Client: What surface of the target does this antibody Fv cover?

Consultant: A mostly helical, arginine-rich face of the Streptomyces ECF RNA polymerase sigma factor SigJ, plus an adjoining loop. Every structure and outcome here is a model's prediction, not a laboratory finding.

Client: The target is: MSKVEEFEELRPLLFSIAYRILGSVGEAEDAVQETWLRFDTSATRPVSAKGFLSATVTRIAIDVLRSARVRREKYVGPCCPSRS

The starting design is: VH: EVQLQESGPSLVKPSQTLSLTCSVTGDSVSDDAWSWIRKFPGNKLEYMGYIDPLGNTFYHPSLKSRISITRDTSKNQHYLQLSSVTTEDTATYYCANFLGDYWGEGTLVTVSA VL: DIVLTQSPATLSVTPGDSVSLSCRASQSVYDELHWYQQKSHESPRLLIKYASTLESGIPSRFSGSGSGTDFTLSINSVETEDFGMYFCQQDYGDPPTFGGGTKLEIK

Folding the sequences together gives this model.
């Protein structure tokens, strides 16, 4: 199974994880795309693609969420309607 | 500010199940991934596993047959269970968030007859 | 498992000295290498994430460098509160792993 086929099989799971953390379709898709780039550029195939990809997307999504929280905490009265 | 606190027994007998609770304040358990790490005598750290925001779990392969990480979102807690313990499971157990920037104080668990 | 080898095991210094601690990975972990400090009777404290990014609230005398397999934690002008254990940790591979630690102690 190619890297592309393996990733596409897991994409719905990865999106679900990212969306649960971020609550935004656009941000979740971005996190999934970043996860693909890390997987595609890996010189060594991980023993568990599901484990590697799940951990990677979780890490990226949490980093994004925390960056957004820091920006909101610095600005008085944040307003964040999200439509993507 | 996120704060984590481990609780549970400090002494467990061989063959029993070690059960620990991590209480989280300042964040929702359902909005992050949460990890358990242990530190053996001699300062060796081992990443045991984590539970993600969907409730899926990922475990160290050497522990997979004995470990269970669960959560209760209504109590804002997550839990570690390690079955069939031996003296080699004596360690300080920490809960942490997934990125590792918030850690509990740690709790020493001794496995002894 | 990806093995992280830290050297030296112990580093004895006087406050004001500048030091470097090494972490070598058994295979490339790219930039997925993080540094923790742990003082006696305390929890680990994240210092550096992604090889070189200083965690919020950590003094600027701490810095990290490296990529791939060779990583360095540097402390510019050690202060008395810096003594303790330092661990590197990778989370590129499954499972995540820690190095064996470097003890920074007063000379």
């Amino acid at each position: 199974m190619s890297k592309v086929e393996e990733f596409e099989e897991l994409r719905p799971l990865l999106f679900s994880i990212a969306y649960r953390i971020l609550g935004s379709v656009g941000e979740a898709e971005d996190a999934v795309q970043e996860t693909w780039l890390r997987f595609d550029t890996s010189a060594t195939r991980p023993v568990s693609a599901k484990g590697f990809l799940s951990a990677t997307v979780t890490r990226i999504a949490i980093d994004v969420l925390r960056s957004a929280r820091v920006r909101r905490e610095k600005y008085v009265g944040p307003c964040c309607p999200s439509r993507s | 500010e996120v704060q984590l606190q481990e609780s549970g027994p400090s002494l467990v007998k061989p063959s029993q199940t070690l059960s620990l609770t991590c209480s989280v304040t300042g964040d929702s358990v359902s909005d992050d991934a949460w990890s358990w790490i242990r530190k053996f005598p001699g300062n060796k750290l081992e990443y045991m596993g984590y539970i993600d925001p969907l409730g899926n779990t990922f475990y160290h392969p050497s522990l997979k047959s004995r470990i269970s990480i669960t959560r209760d979102t209504s109590k804002n807690q997550h839990y570690l269970q390690l079955s069939s313990v031996t003296t080699e499971d004596t360690a300080t157990y920490y809960c942490a968030n997934f990125l590792g920037d918030y850690w509990g104080e740690g709790t020493l668990v001794t496995v002894s007859a | 498992d990806i093995v992280l080898t830290q050297s030296p095991a112990t580093l004895s210094v006087t406050p004001g000295d500048s030091v470097s601690l090494s972490c070598r990975a058994s295979q490339s972990v790219y930039d997925e290498l993080h540094w923790y400090q742990q003082k006696s009777h305390e929890s680990p404290r994240l210092l550096i994430k992604y090889a070189s990014t200083l965690e919020s609230g950590i003094p600027s005398r701490f810095s990290g460098s490296g990529s791939g397999t060779d990583f360095t934690l540097s402390i510019n002008s050690v202060e008395t509160e810096d003594f303790g254990m330092y661990f590197c940790q990778q989370d590129y591979g499954d499972p995540p792993t820690f190095g064996g630690g470097t003890k920074l102690e007063i000379k």

Consultant: Numbering runs sequentially along each chain, not by an antibody scheme. Binder residues are marked heavy-chain or light-chain; unmarked ones are the target's.

Client: The first round is heavy-chain D32G + light-chain P96S. The aspartate forms a salt bridge with Arg66; the proline has no steady contact. Is this likely to harm binding?

Consultant: No, it is predicted to help, and this becomes the working design. Neither new residue holds the target, but light-chain Tyr30 gains contact with Ser42, and light-chain Tyr92 hydrogen-bonds to Thr44's backbone. The loops may settle differently, though neither replacement can be credited alone.

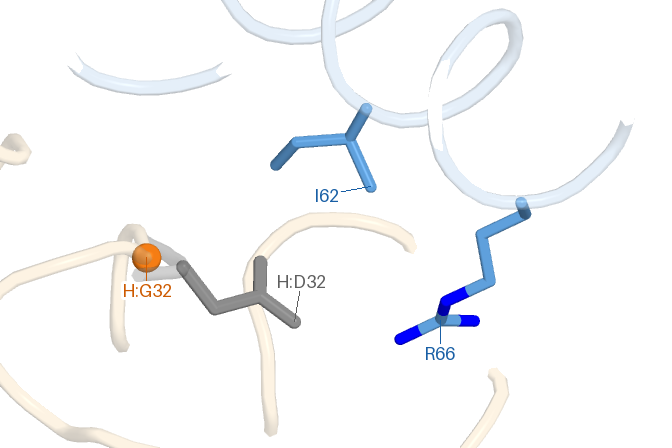
Heavy-chain D32G near Ile62 and Arg66, with the old side chain gray, the new orange and target residues blue. These views use one predicted model apiece and draw its polar contacts as dashes; the text follows the consensus of the predictions, so the two can differ.

Client: Would heavy-chain G32E + F98I be worth keeping? The glycine makes no steady contact, while the CDR-H3 phenylalanine rests on Ala55, Thr58 and Arg59.

Consultant: No, predicted binding declines sharply. The glutamate reaches Ile62 and pairs with Arg66, but the isoleucine misses Thr58, and light-chain Glu32 and Tyr50 lose contacts with Arg59. A new salt bridge apparently cannot offset disturbed central packing.

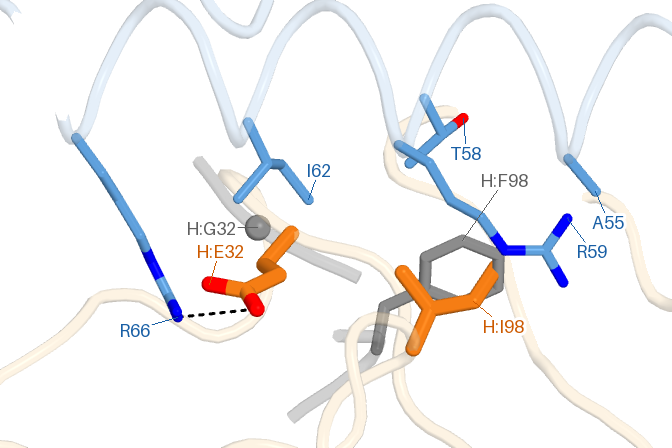
Heavy-chain G32E + F98I beside Ala55, Thr58, Arg59, Ile62 and Arg66.

Client: Does heavy-chain L54K + Y102F bring stronger binding? The CDR-H2 leucine lies against Ser16, Ile17 and Arg20, the tyrosine against Arg66.

Consultant: No, modelled binding weakens greatly, and no reliable complex emerges. Lysine's positive charge may sit badly beside Ile17 and Arg20, though the lost hydroxyl could contribute.

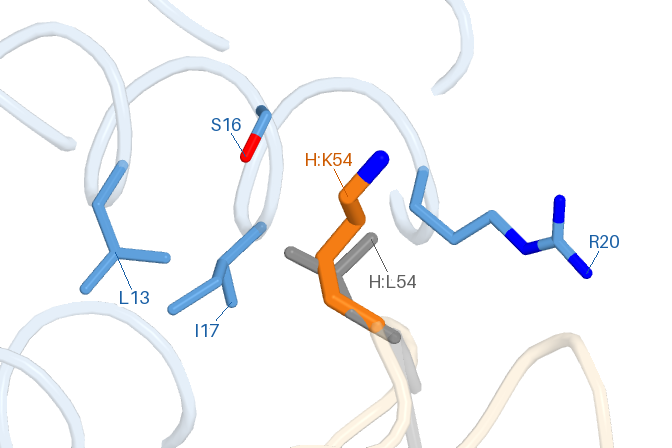
Heavy-chain L54K near Ser16, Ile17 and Arg20.

Client: In light-chain E32T + Y92F, the glutamate bridges Arg38 and Arg59; the tyrosine touches Ser42 and Phe52 and bonds to Thr44's backbone. Is binding lower or higher afterwards?

Consultant: Far lower, the prediction says, with the binder's placement uncertain. Losing a negative charge and a hydrogen-bonding hydroxyl together plausibly unmoors the light chain.

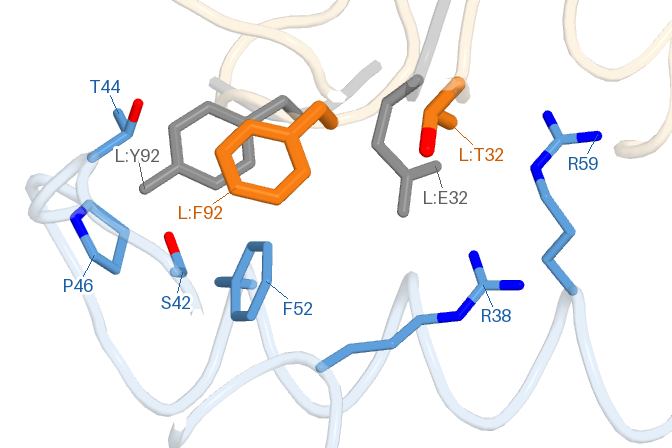
Light-chain E32T + Y92F with Arg38, Ser42, Thr44, Phe52 and Arg59.

Client: Does heavy-chain L54Y + L99E make the association less stable? The first leucine covers Ser16, Ile17 and Arg20, the second Arg59 and Ile62.

Consultant: Yes, much less stable in the model, which finds no trustworthy arrangement. Tyrosine may be too bulky, or glutamate may suit nonpolar Ile62 poorly.

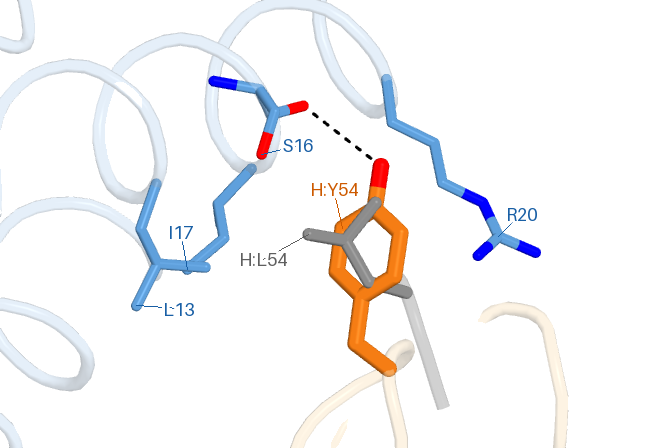
Heavy-chain L54Y beside Leu13, Ser16, Ile17 and Arg20.

Client: Is the interaction likely to be reinforced by heavy-chain L54F + F58S? Besides that same leucine by Ile17, this replaces a ring lying on Gly51 and Ser54.

Consultant: No, it is likely to be badly undermined, with no dependable docking. CDR-H2 may be crowded at one site and left hollow at the other.

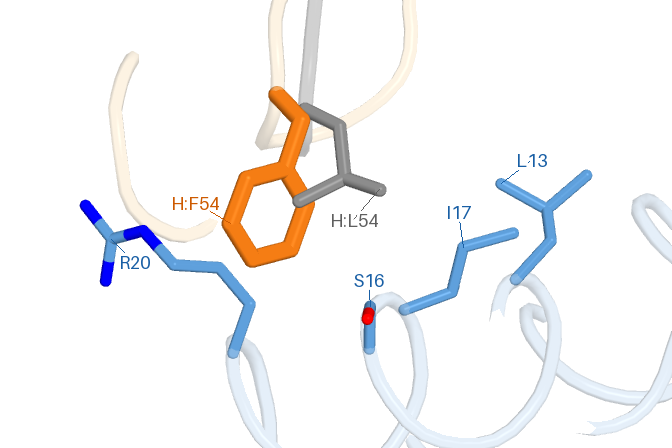
Heavy-chain L54F near Ile17 and Arg20, overlaid on the earlier design's pose.

Client: Is heavy-chain L54Y + light-chain Y92S likely to be harmful? The old residues cover the Ile17 patch and Ser42, Thr44 and Phe52, respectively.

Consultant: Yes, a heavy loss is predicted, again without a credible complex. Rings at heavy-chain 54 keep faring poorly, but always in company, and serine here also gives up the ring that meets Phe52.

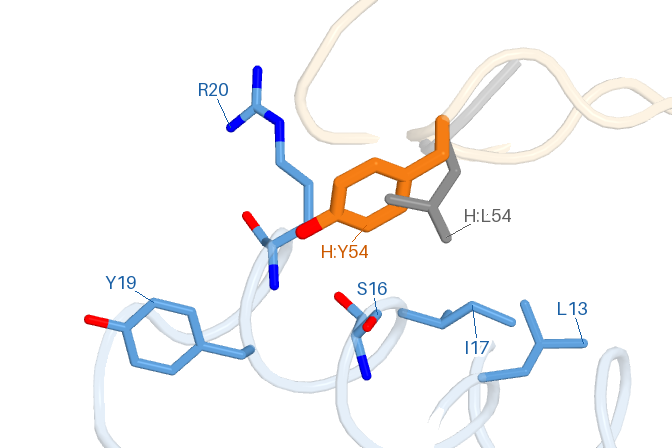
Heavy-chain L54Y near Ile17, Tyr19 and Arg20, overlaid on the earlier design's pose.

Client: Would heavy-chain S30E + L54V be worth adopting? The CDR-H1 serine hydrogen-bonds to Arg20, partly through its backbone, and the leucine meets Ser16, Ile17 and Arg20.

Consultant: No, computed binding declines. Valine keeps all three neighbours, suggesting an aliphatic side chain fits. Glutamate makes no lasting contact, although heavy-chain Pro53 gains a backbone bond to Arg20. A nearby opposite charge does not guarantee a salt bridge.

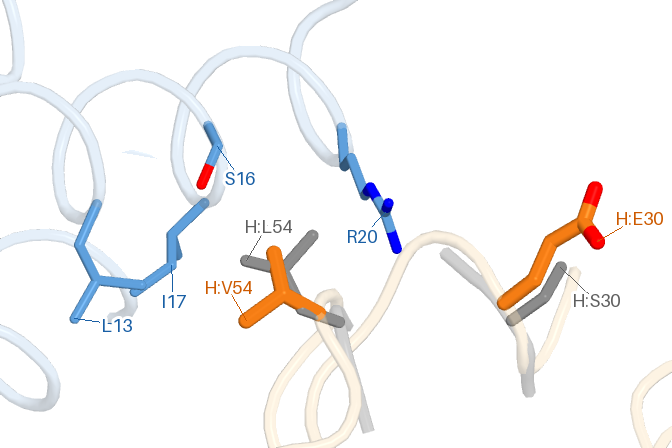
Heavy-chain S30E + L54V with Ser16, Ile17 and Arg20.

Client: Does heavy-chain F58L + light-chain Y92V strengthen binding? The phenylalanine covers Gly51 and Ser54, the tyrosine Ser42, Thr44 and Phe52.

Consultant: No, expected binding is far weaker. Leucine retains only Gly51, and valine merely grazes Phe52. Both probably lack the reach of the rings they replace.

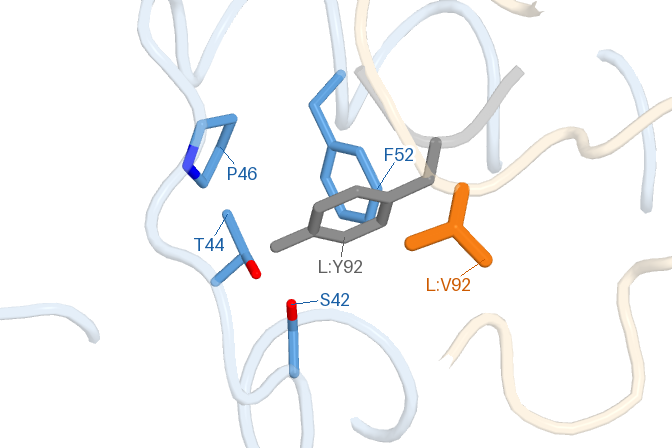
Light-chain Y92V near Ser42, Thr44 and Phe52.

Client: Is binding lower or higher after heavy-chain Y50S + F58Y? The tyrosine sits on Ala55, and the phenylalanine on Gly51 and Ser54.

Consultant: Much lower by prediction, and the binder has no convincing position. Shrinking a ring to serine is the more drastic replacement, so I suspect lost cover over Ala55.

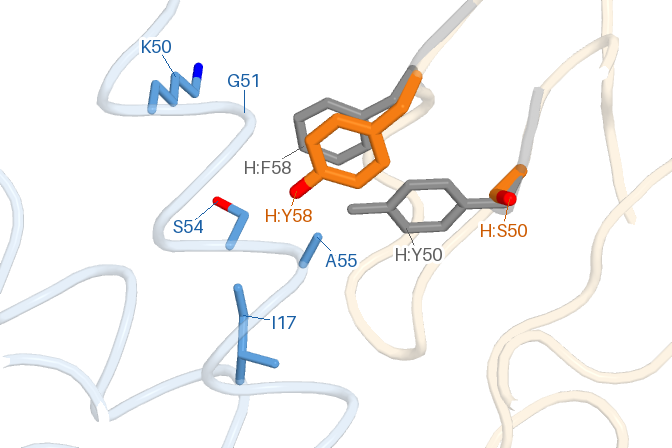
Heavy-chain Y50S + F58Y near Gly51, Ser54 and Ala55, overlaid on the earlier design's pose.

Client: Does heavy-chain S30A + F58Y destabilize the association? The serine bonds to Arg20, and the phenylalanine again starts on Gly51 and Ser54.

Consultant: No, the modelled association becomes more stable, making this the working design. Alanine keeps the backbone bond to Arg20, while tyrosine both touches and hydrogen-bonds to Ser54. That added bond may help, and the result points to Y50S as the previous round's problem.

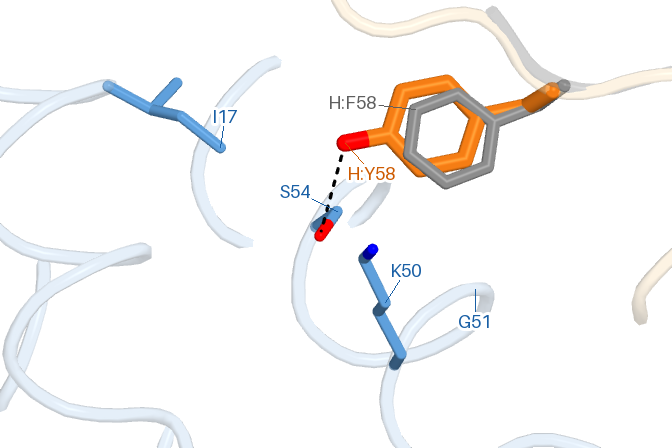
Heavy-chain F58Y beside Gly51 and Ser54.

Client: Is heavy-chain V29I + light-chain P95L likely to reinforce the interaction? Neither old residue has a steady target contact.

Consultant: Yes, it is predicted to, and both join the working design. Neither new residue engages the target, and light-chain Tyr30 loses its Ser42 contact, so contacts do not explain the gain.

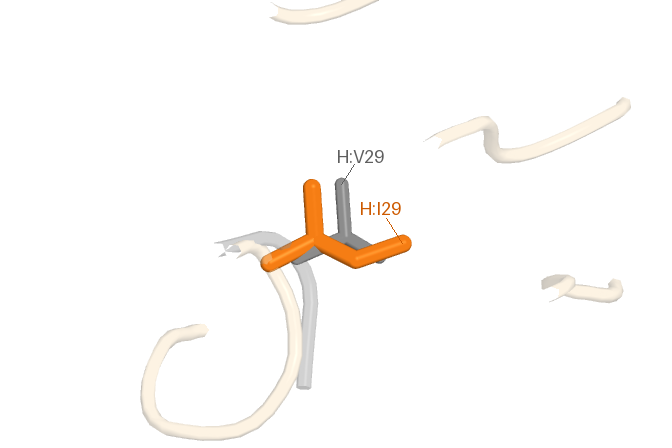
Heavy-chain V29I, with no target residue close enough to draw.

Client: Is heavy-chain L99T + light-chain D91N likely to hurt? The leucine spans Arg59, Ile62 and Arg66; the aspartate holds Arg59 by packing, a backbone bond and a salt bridge.

Consultant: Yes, it is expected to weaken binding. Threonine keeps only Ile62. Asparagine preserves the packing and backbone bond but not the salt bridge, and that neutralized charge may be the main cost.

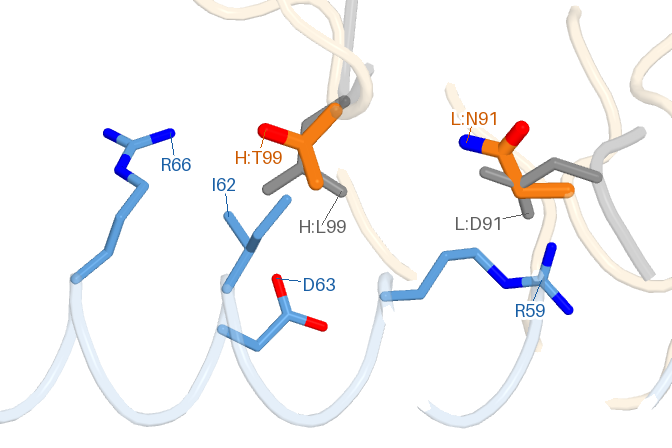
Heavy-chain L99T + light-chain D91N around Arg59, Ile62 and Arg66.

Client: Would heavy-chain A33R + Y50W be worth keeping? The alanine just brushes Thr58 and Ile62; the tyrosine rests on Ala55 and bonds to its backbone.

Consultant: No, predicted binding falls steeply, leaving no well-defined complex. Both larger side chains may crowd the helix, and arginine brings positive charge to an already positive face.

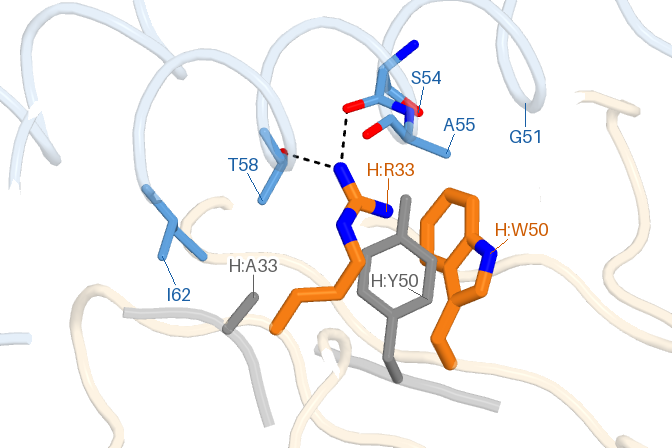
Heavy-chain A33R + Y50W near Ala55, Thr58 and Ile62.

Client: Does light-chain E32D + Y50H give stronger binding? The glutamate pairs with Arg38 and Arg59; the tyrosine lies on Arg59 and Asp63, hydrogen-bonding to the latter.

Consultant: No, computed binding roughly matches the working design, which stays. Aspartate only skims the arginines, and histidine only skims Asp63. Keeping negative charge nearby may suffice without close pairing.

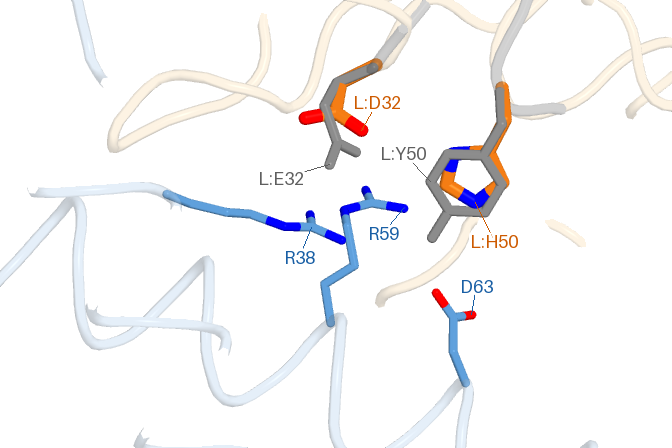
Light-chain E32D + Y50H with Arg38, Arg59 and Asp63.

Client: Is binding lower or higher after heavy-chain L99A + Y102L? The leucine spans Arg59, Ile62 and Arg66, and the tyrosine now only grazes Arg66.

Consultant: Neither; the prediction is essentially unchanged, so the working design stays. Alanine hardly reaches Ile62 and Arg66, and the new leucine has no steady contact. Bulk here seems dispensable, supporting the charge explanation for light-chain D91N, though threonine's polarity could also matter.

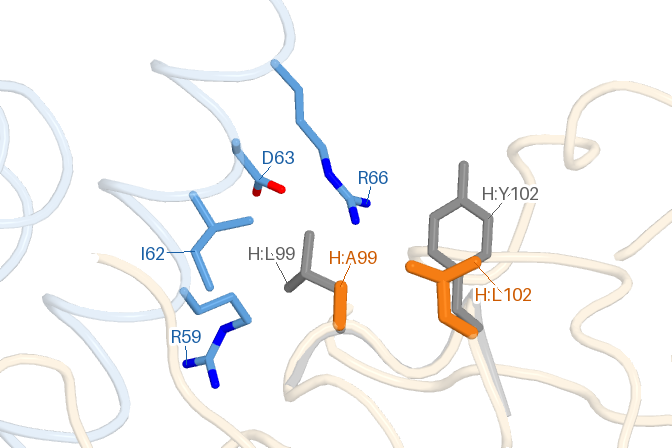
Heavy-chain L99A + Y102L near Arg59, Ile62 and Arg66.

Client: Does heavy-chain Y50S + light-chain Y30K make the association less stable? The first tyrosine covers Ala55 and bonds to its backbone; the second bonds to Thr41's backbone.

Consultant: Yes, far less stable in the model. Lysine still hydrogen-bonds to Thr41, but serine loses hold of the target. Heavy-chain Tyr58 also loses its Ser54 bond, and heavy-chain Phe98 its Ile62 contact, suggesting that the missing ring supports its neighbours.

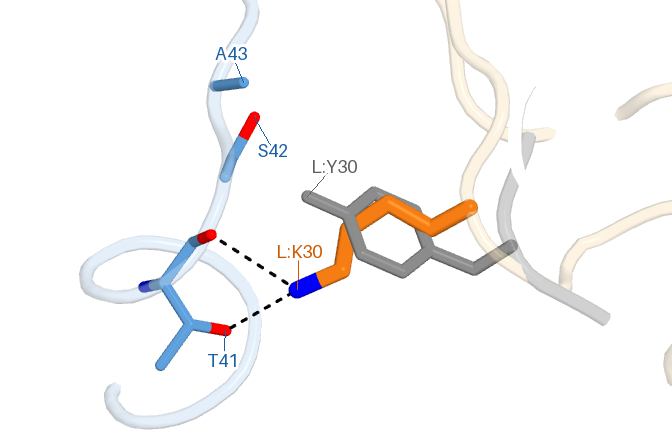
Light-chain Y30K beside Thr41, Ser42 and Ala43.

Client: Which design comes out best overall?

Consultant: The one carrying heavy-chain V29I + S30A + D32G + F58Y and light-chain P95L + P96S, predicted to bind far better than the start, with a confidently modelled interface: VH: EVQLQESGPSLVKPSQTLSLTCSVTGDSIADGAWSWIRKFPGNKLEYMGYIDPLGNTYYHPSLKSRISITRDTSKNQHYLQLSSVTTEDTATYYCANFLGDYWGEGTLVTVSA VL: DIVLTQSPATLSVTPGDSVSLSCRASQSVYDELHWYQQKSHESPRLLIKYASTLESGIPSRFSGSGSGTDFTLSINSVETEDFGMYFCQQDYGDLSTFGGGTKLEIK

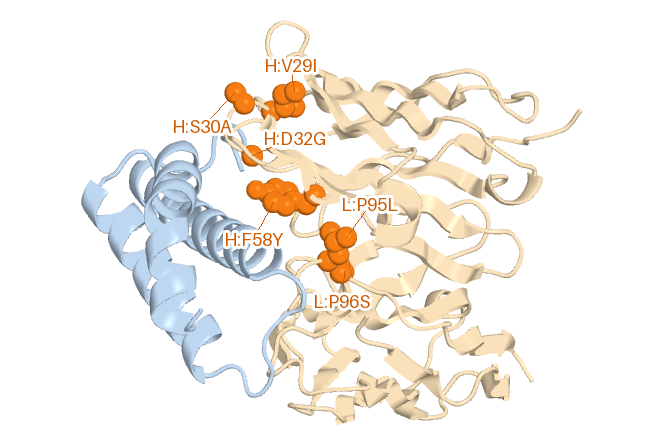
The final complex, target pale blue and binder pale orange, with side chains that differ from the start as orange spheres.

Client: What does this target want from a binder?

Consultant: The predictions favor aromatic cover along the helix from Gly51 to Ile62: heavy-chain Tyr50 on Ala55, heavy-chain Tyr58 bonding to Ser54, and heavy-chain Phe98 across Ala55 to Ile62. Light-chain Tyr92 joins Phe52 to the Ser42 loop. They also favor aliphatic heavy-chain Leu54 by Ile17, and acids at light-chain 91 and 32 facing Arg59 and Arg38. Heavy-chain 30 and 32 do well small, while heavy-chain 99 and 102 and light-chain 50 tolerate some change.

Since replacements come in pairs, individual blame is inferred. Still, the predictions argue against shrinking those key rings, putting bulk or positive charge at heavy-chain 33 or 54, and adding acids merely because an arginine is near.